# Nanobody variants against an XRE family transcriptional regulator

A phenylalanine projects from a helix at the nanobody site on this XRE family transcriptional regulator from the Bacteroidota/Chlorobiota group. All structures here are computed, and each outcome comes from comparing modelled interfaces, with nothing measured.

Target sequence: MSKSVVKSEIELFAINKAKKLREEANLSQSELAFKLGVSNGFIGQVESIKFPSKYNLDHIDKLALIFNCSPKEFLPELPINKNSEEFLL

Starting nanobody: EVQLVESGGGLVQPGGSLTLSCAASGFTVSRYLMAWYRQAPGKKRELVAAISSKGRLFYMDSVKGRFTISRDNAKNSVYLQMNSLRAEDTAVYYCARDTNIIGVVESWGQGTLVTVSS

Structure prediction before any mutation:
Amino acid sequence: MSKSVVKSEIELFAINKAKKLREEANLSQSELAFKLGVSNGFIGQVESIKFPSKYNLDHIDKLALIFNCSPKEFLPELPINKNSEEFLL
Amino acid sequence: EVQLVESGGGLVQPGGSLTLSCAASGFTVSRYLMAWYRQAPGKKRELVAAISSKGRLFYMDSVKGRFTISRDNAKNSVYLQMNSLRAEDTAVYYCARDTNIIGVVESWGQGTLVTVSS
């Protein structure tokens, strides 16, 4: 009850990919925050299920530069939303 | 030609202080991400402190509060003030013109040895 889902599946996809790349490079959360130009605690908040923080598109572009990969790596090849959902118009 | 020349290393007792200097030529330090790295024997080179072109600062957790990175644009130099030195700070310290890309440093200095021993 005190804990809620504050990130969508697509947001988590990008977060988990960036976390994997960060850990593979042995980069601390603080080091990545510095390279990304965000506050010291931002990466920790993004990687935590307790916080609503997430990467925006500008962050994704910079992450791709930092990790020397395509920005496409942070998105799934196909849409994640596979169940029928009503989208607000 | 880009050159980085470190100085100020030496032998110091635990609790002591040293100031490392990095004199740069061939570019203007204030326009680049400048950093100090260190490498202890048998260990990987690690980022210690950095200063961005906009003056944003980074320190690794183990040196925060003890080390201070600064730059002097008139002297085209970067400094690392190291206080409260510990045995685990023993390493060769390198000045670097760094990038935001992991594993990519544009230029390295030759390194200056800091030994913290009683």

Numbering is sequential along each chain and follows no antibody scheme. At the start, nanobody Leu33 in CDR1 and Ala50 and Phe58 in CDR2 surround that phenylalanine, target Phe34. CDR3 reaches target Leu27, Lys35 and the helical stretch from Leu65 to Phe67. Every substitution is made in the nanobody, on the best design so far, called the parent.

1. Changing isoleucine 101 to threonine in CDR3 improves predicted binding. Isoleucine rests against target Leu65, whereas threonine forms a hydrogen bond to that residue's backbone. Backbone groups near a helix end often lack partners, which may explain why a small polar residue suits this spot. This variant becomes the parent.

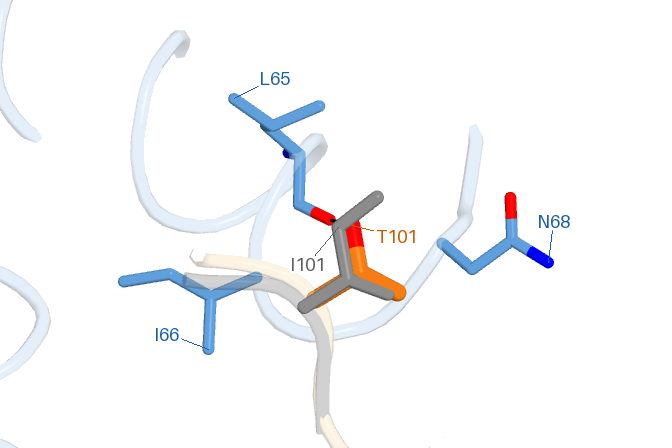
Isoleucine 101 to threonine, with the old side chain in gray, the new one in orange, and target Leu65, Ile66 and Asn68 in blue. Dashes in these pictures mark polar contacts in a single prediction; a bond that most other predictions lack is treated as absent in the text.

2. With phenylalanine 58 to aspartate in CDR2, predicted binding is greatly reduced. The parent's ring lies across target Ser30, Glu31 and Phe34, while the variant has no reliably modelled position on the target. Aspartate probably costs hydrophobic contact and brings a negative charge close to Glu31. The parent stays.

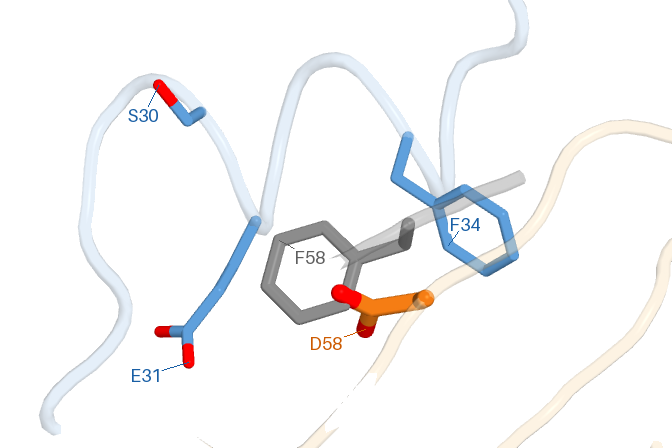
Phenylalanine 58 to aspartate, beside target Ser30, Glu31 and Phe34.

3. Phenylalanine 58 to methionine, together with threonine 101 to valine, sharply reduces predicted binding. The pair removes both the ring next to target Phe34 and the hydroxyl near target Leu65. The resulting complex is too uncertain to read, and the two effects cannot be separated. Neither substitution is kept.

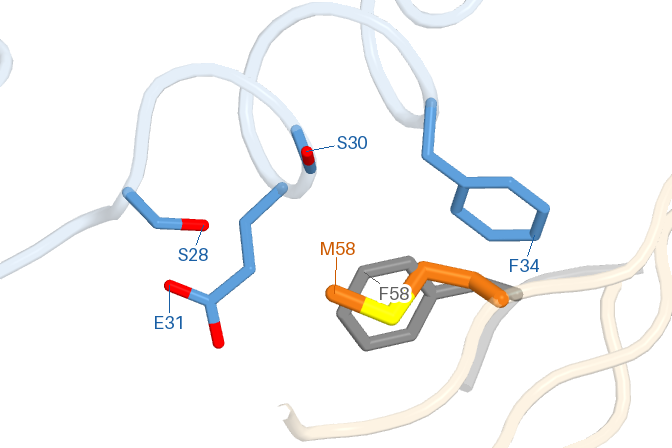
Phenylalanine 58 to methionine, with target Ser28, Ser30, Glu31 and Phe34.

4. This variant combines aspartate 98 to tryptophan and threonine 101 to tryptophan in CDR3, and predicted binding is greatly reduced. In the parent, Asp98 only grazes target Lys35, and Thr101 bonds to the backbone of target Leu65. Two bulky rings may crowd the loop, though there is no dependable model to confirm it. The parent stands.

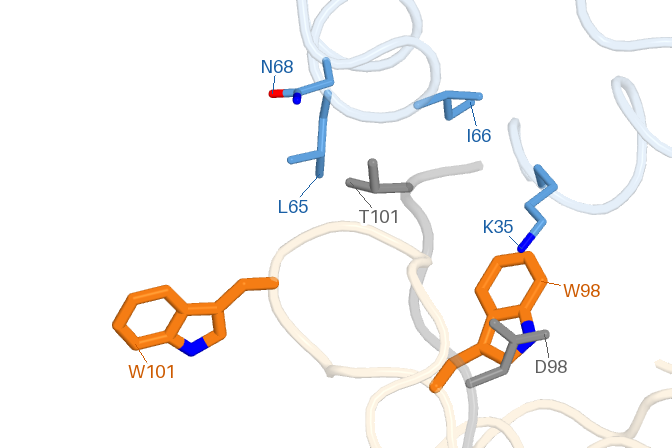
Aspartate 98 and threonine 101 to tryptophan, laid onto the parent's pose near target Lys35, Leu65, Ile66 and Asn68.

5. Asparagine 100 to leucine in CDR3 gives improved predicted binding. Asparagine hardly reaches target Lys35 and Ile66. Leucine lies against target Lys35, Lys62 and Leu65, and its backbone forms a hydrogen bond to Lys35. Nanobody Thr101 also gains contact with target Asn68. The lysines' hydrocarbon stems and Leu65 plausibly offer a nonpolar surface that suits leucine. Leu100 is carried forward.

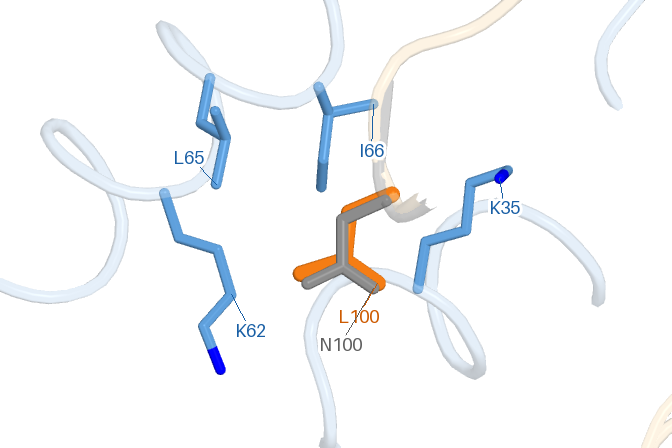
Asparagine 100 to leucine, among target Lys35, Lys62, Leu65 and Ile66.

6. Pairing phenylalanine 58 to tryptophan with isoleucine 102 to arginine in CDR3 reduces predicted binding severely. The parent's Ile102 nestles among target Leu27, Lys35 and Ile66, with a main-chain hydrogen bond to Ile66. A charge may fit poorly there, or tryptophan may be too large beside target Phe34, but the variant cannot be placed with confidence. Both are dropped.

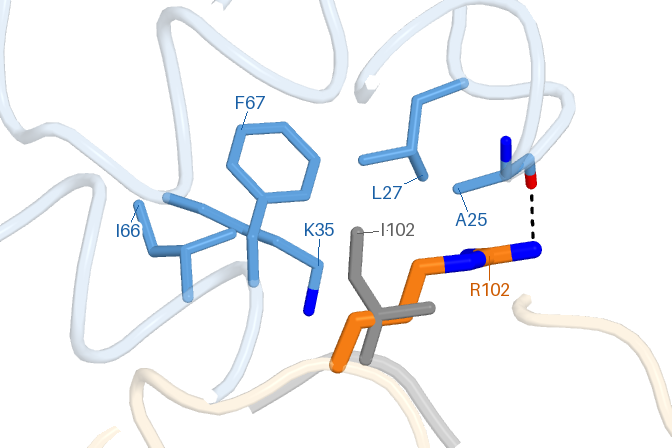
Isoleucine 102 to arginine, with target Ala25, Leu27, Lys35, Ile66 and Phe67.

7. Phenylalanine 58 to tyrosine leaves predicted binding essentially unchanged. The ring still covers target Glu31 and Phe34, although it no longer meets Ser30. The added hydroxyl appears to be tolerated without contributing, and the parent keeps Phe58.

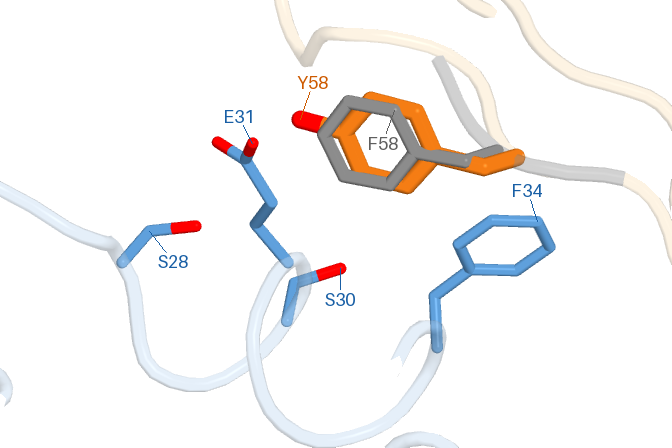
Phenylalanine 58 to tyrosine, near target Ser28, Ser30, Glu31 and Phe34.

8. With phenylalanine 58 to histidine and threonine 101 to arginine, predicted binding is reduced. Histidine retains the contacts with target Ser30, Glu31 and Phe34. Arginine touches target Leu65 and forms a hydrogen bond to target Asn68, but lacks the bond to the Leu65 backbone. Nanobody Leu100 also loses contact with target Lys62. Either substitution could be responsible, and neither is kept.

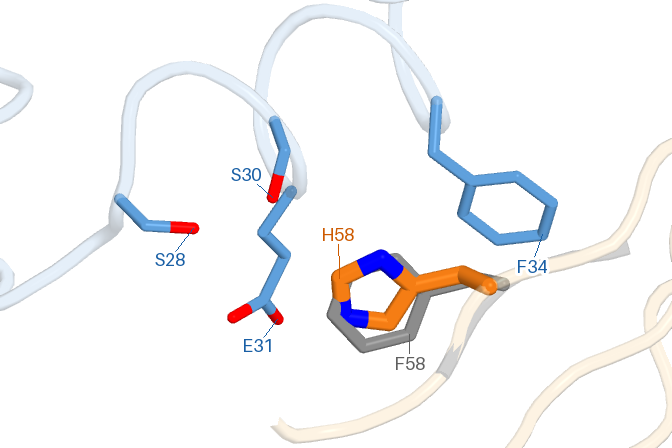
Phenylalanine 58 to histidine, beside target Ser28, Ser30, Glu31 and Phe34.

9. Threonine 101 to leucine alone greatly reduces predicted binding. No trustworthy complex emerges, and leucine has no hydroxyl to offer the backbone of target Leu65. Shape probably matters as well, since the starting isoleucine also lacks one yet still sits against Leu65. Thr101 stays.

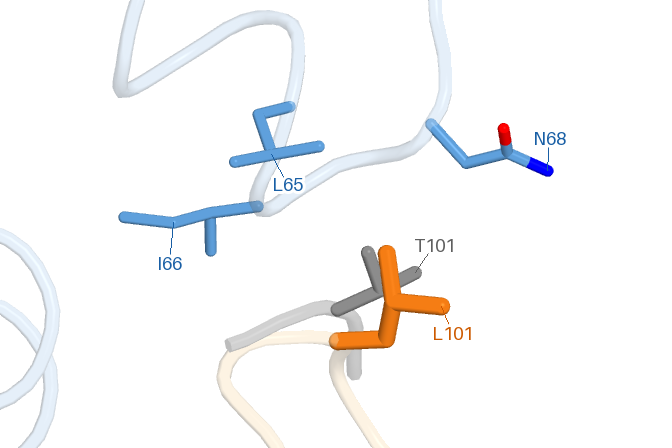
Threonine 101 to leucine, with target Leu65, Ile66 and Asn68.

10. A variant carrying phenylalanine 58 to leucine and threonine 101 to lysine shows reduced predicted binding. Leucine reaches the same target residues as the ring, and nanobody Met60 gains contact with target Glu31. Lysine leans on target Leu65 without the hydrogen bond. The cost may lie in that missing bond, the missing ring or both, and the parent is retained.

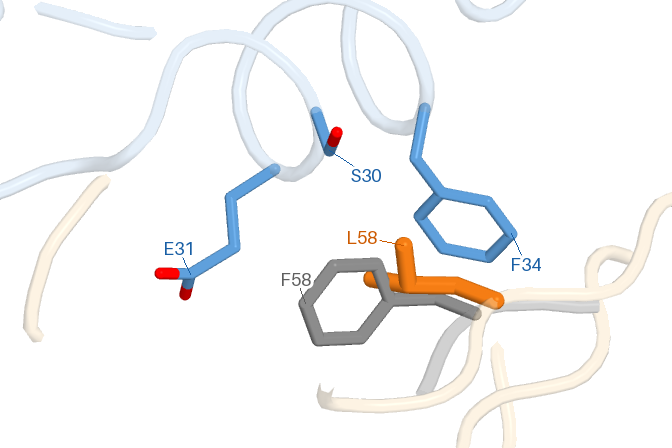
Phenylalanine 58 to leucine, near target Ser30, Glu31 and Phe34.

11. After arginine 56 to leucine in CDR2, predicted binding is about the same. Leucine keeps the contacts with target Phe34 and Gly37 but gives up a hydrogen bond to the backbone of target Val38. That bond seems to bring little net benefit. The parent keeps Arg56.

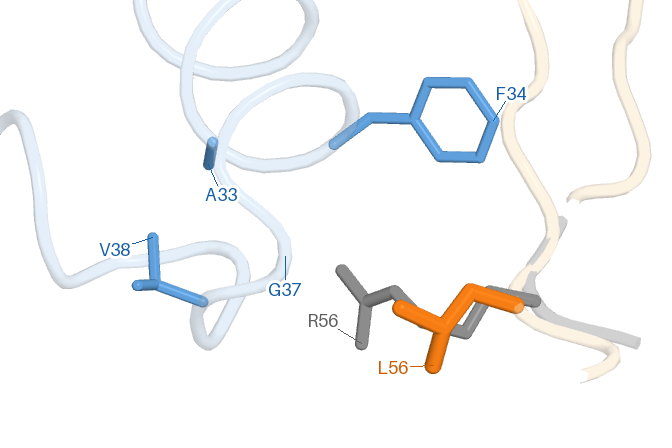
Arginine 56 to leucine, with target Ala33, Phe34, Gly37 and Val38.

12. Changing threonine 101 to serine reduces predicted binding. Serine preserves the hydrogen bond to the backbone of target Leu65 and forms another with target Asn68, where threonine makes a packing contact. A hydroxyl alone therefore seems insufficient, and threonine's methyl group may fill space or steady the loop. Serine is not adopted.

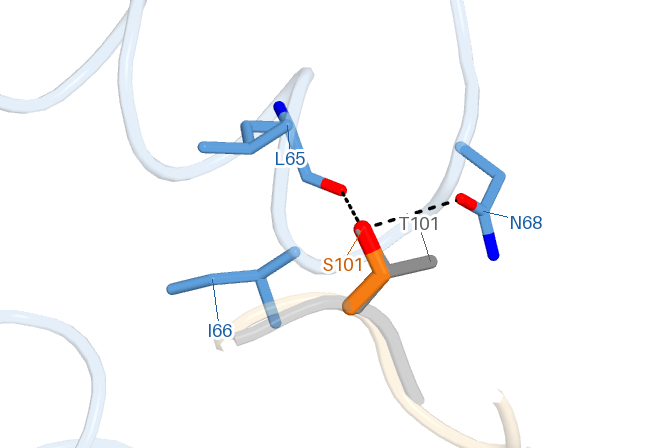
Threonine 101 to serine, beside target Leu65, Ile66 and Asn68.

13. Together, leucine 57 to isoleucine in CDR2 and isoleucine 102 to valine in CDR3 improve predicted binding. Residue 57 only brushes target Phe34 in either form. Valine keeps the contacts with target Leu27 and Ile66 and the main-chain hydrogen bond, while exchanging target Lys35 for Phe67. The smaller side chain may sit better in this hydrophobic patch, but neither substitution is tested alone. Both enter the parent.

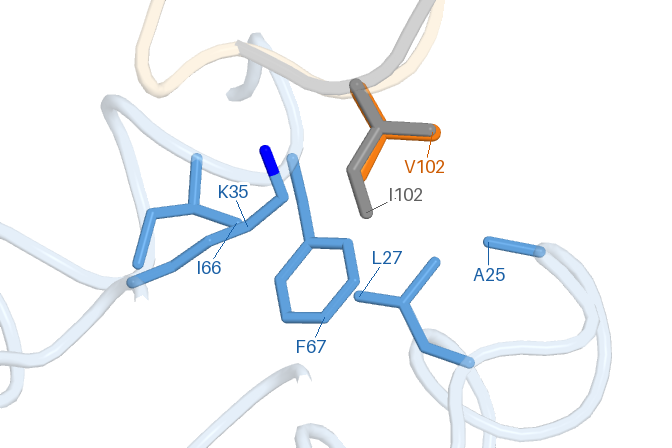
Isoleucine 102 to valine, among target Ala25, Leu27, Lys35, Ile66 and Phe67.

14. Phenylalanine 58 to tyrosine, made on this new parent, leaves predicted binding much as it is. Both rings lie against target Glu31 and Phe34, consistent with their shared aromatic surface doing the work. Phe58 remains.

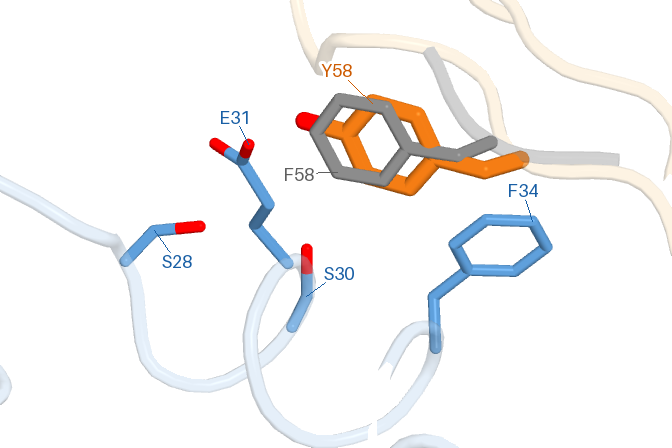
Phenylalanine 58 to tyrosine, with target Ser28, Ser30, Glu31 and Phe34.

15. With arginine 56 to valine, predicted binding is effectively unchanged. The short side chain still meets target Phe34 but loses both the Gly37 contact and the bond to the Val38 backbone. Arginine's long reach appears dispensable, though valine offers no gain and is not kept.

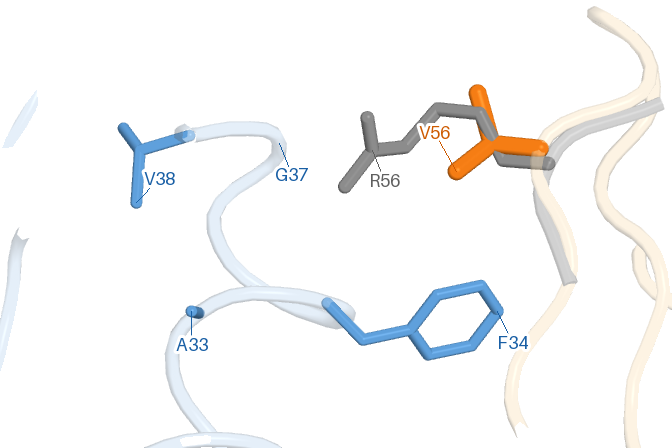
Arginine 56 to valine, near target Ala33, Phe34, Gly37 and Val38.

16. Leucine 100 to phenylalanine makes no appreciable difference to predicted binding. The ring stays against target Lys35 and reaches target Phe34, while the Leu65 contact and the backbone hydrogen bond to Lys35 disappear. Gains and losses plausibly cancel, and Leu100 stays.

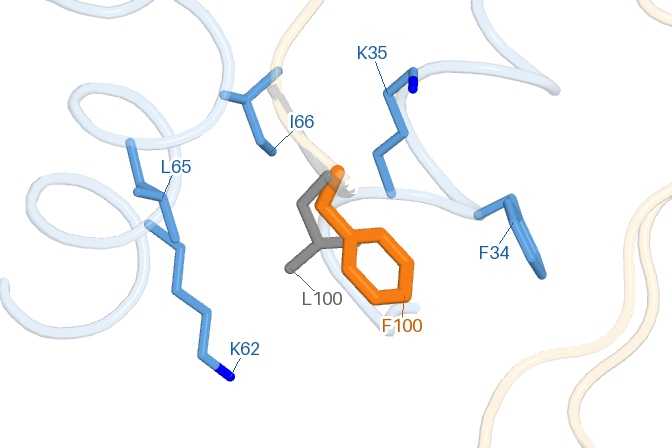
Leucine 100 to phenylalanine, with target Phe34, Lys35, Lys62, Leu65 and Ile66.

17. Combining phenylalanine 58 to valine with leucine 100 to glutamate greatly reduces predicted binding. Valine contacts target Ser30, Glu31 and Phe34. Glutamate forms a salt bridge with target Lys62 in place of leucine's interactions with Lys35 and Leu65. Nanobody Ser52 and Val102 gain contacts with target Phe34 and Lys35, respectively. These additions apparently cannot offset the nonpolar surface removed at one or both positions, and the parent stands.

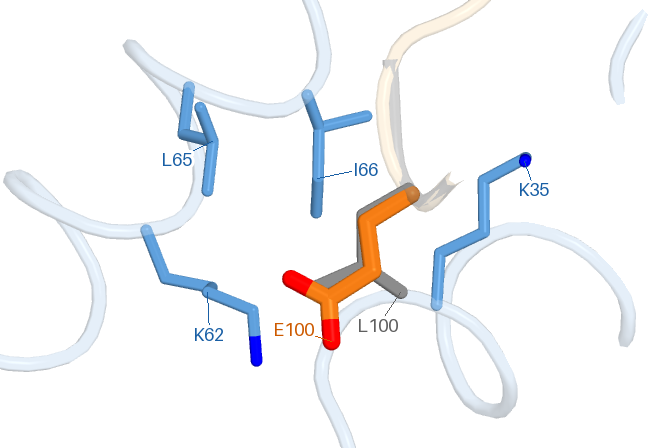
Leucine 100 to glutamate, among target Lys35, Lys62, Leu65 and Ile66.

18. Arginine 56 to aspartate improves predicted binding. Aspartate touches target Phe34 and gives up Gly37 and Val38. Nanobody Ser52 now meets Phe34 too, while nanobody Thr101 loses contact with target Asn68. These contacts do not clearly explain the gain. Since leucine and valine are neutral in effect here, the negative charge may help in a way that simply removing arginine does not. Asp56 is kept.

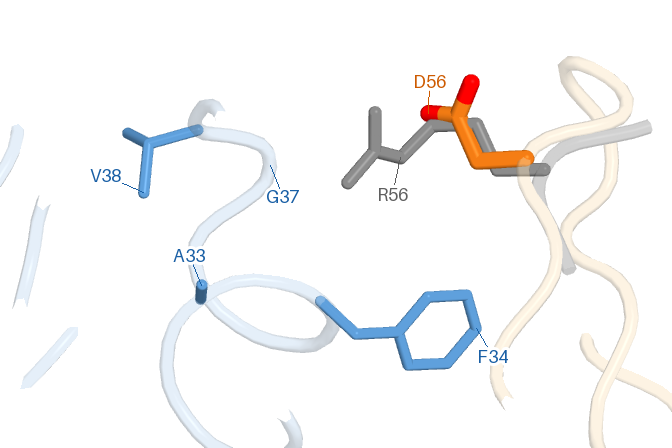
Arginine 56 to aspartate, beside target Ala33, Phe34, Gly37 and Val38.

Variant 18 is the best design overall, carrying Asp56, Ile57, Leu100, Thr101 and Val102. Its predicted binding is greatly improved over the start, and its interface is modelled with confidence.

Final nanobody: EVQLVESGGGLVQPGGSLTLSCAASGFTVSRYLMAWYRQAPGKKRELVAAISSKGDIFYMDSVKGRFTISRDNAKNSVYLQMNSLRAEDTAVYYCARDTLTVGVVESWGQGTLVTVSS

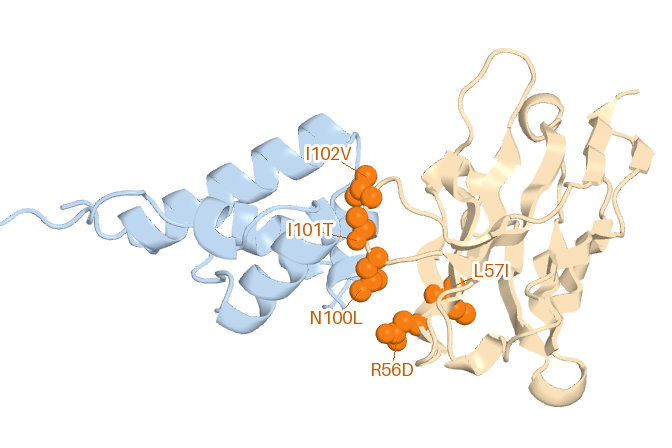
The final complex, with the target in pale blue, the nanobody in pale orange and the side chains that differ from the start as orange spheres.

Against this target, the predictions favor a binder that surrounds target Phe34, here with nanobody Leu33, Ala50, Ser52, Asp56 and Phe58, while framework Leu47 meets target Glu31. Nanobody position 58 does best with phenylalanine or tyrosine. Position 56 accepts varied side chains, with aspartate preferred among those tried.

In CDR3, the predictions favor a hydrophobic leucine or phenylalanine at 100 against target Lys35, and threonine at 101 bonded to the backbone of target Leu65. Position 102 suits a branched nonpolar residue that contacts target Leu27 and pairs its main chain with target Ile66, although valine's advantage is seen only alongside nanobody Ile57.

The predictions argue against aspartate at 58 and against leucine or serine at 101. Other replacements at 58 and 101, tryptophan at 98, glutamate at 100 and arginine at 102 reduce predicted binding in paired substitutions, so they call for caution even though their individual effects are unknown.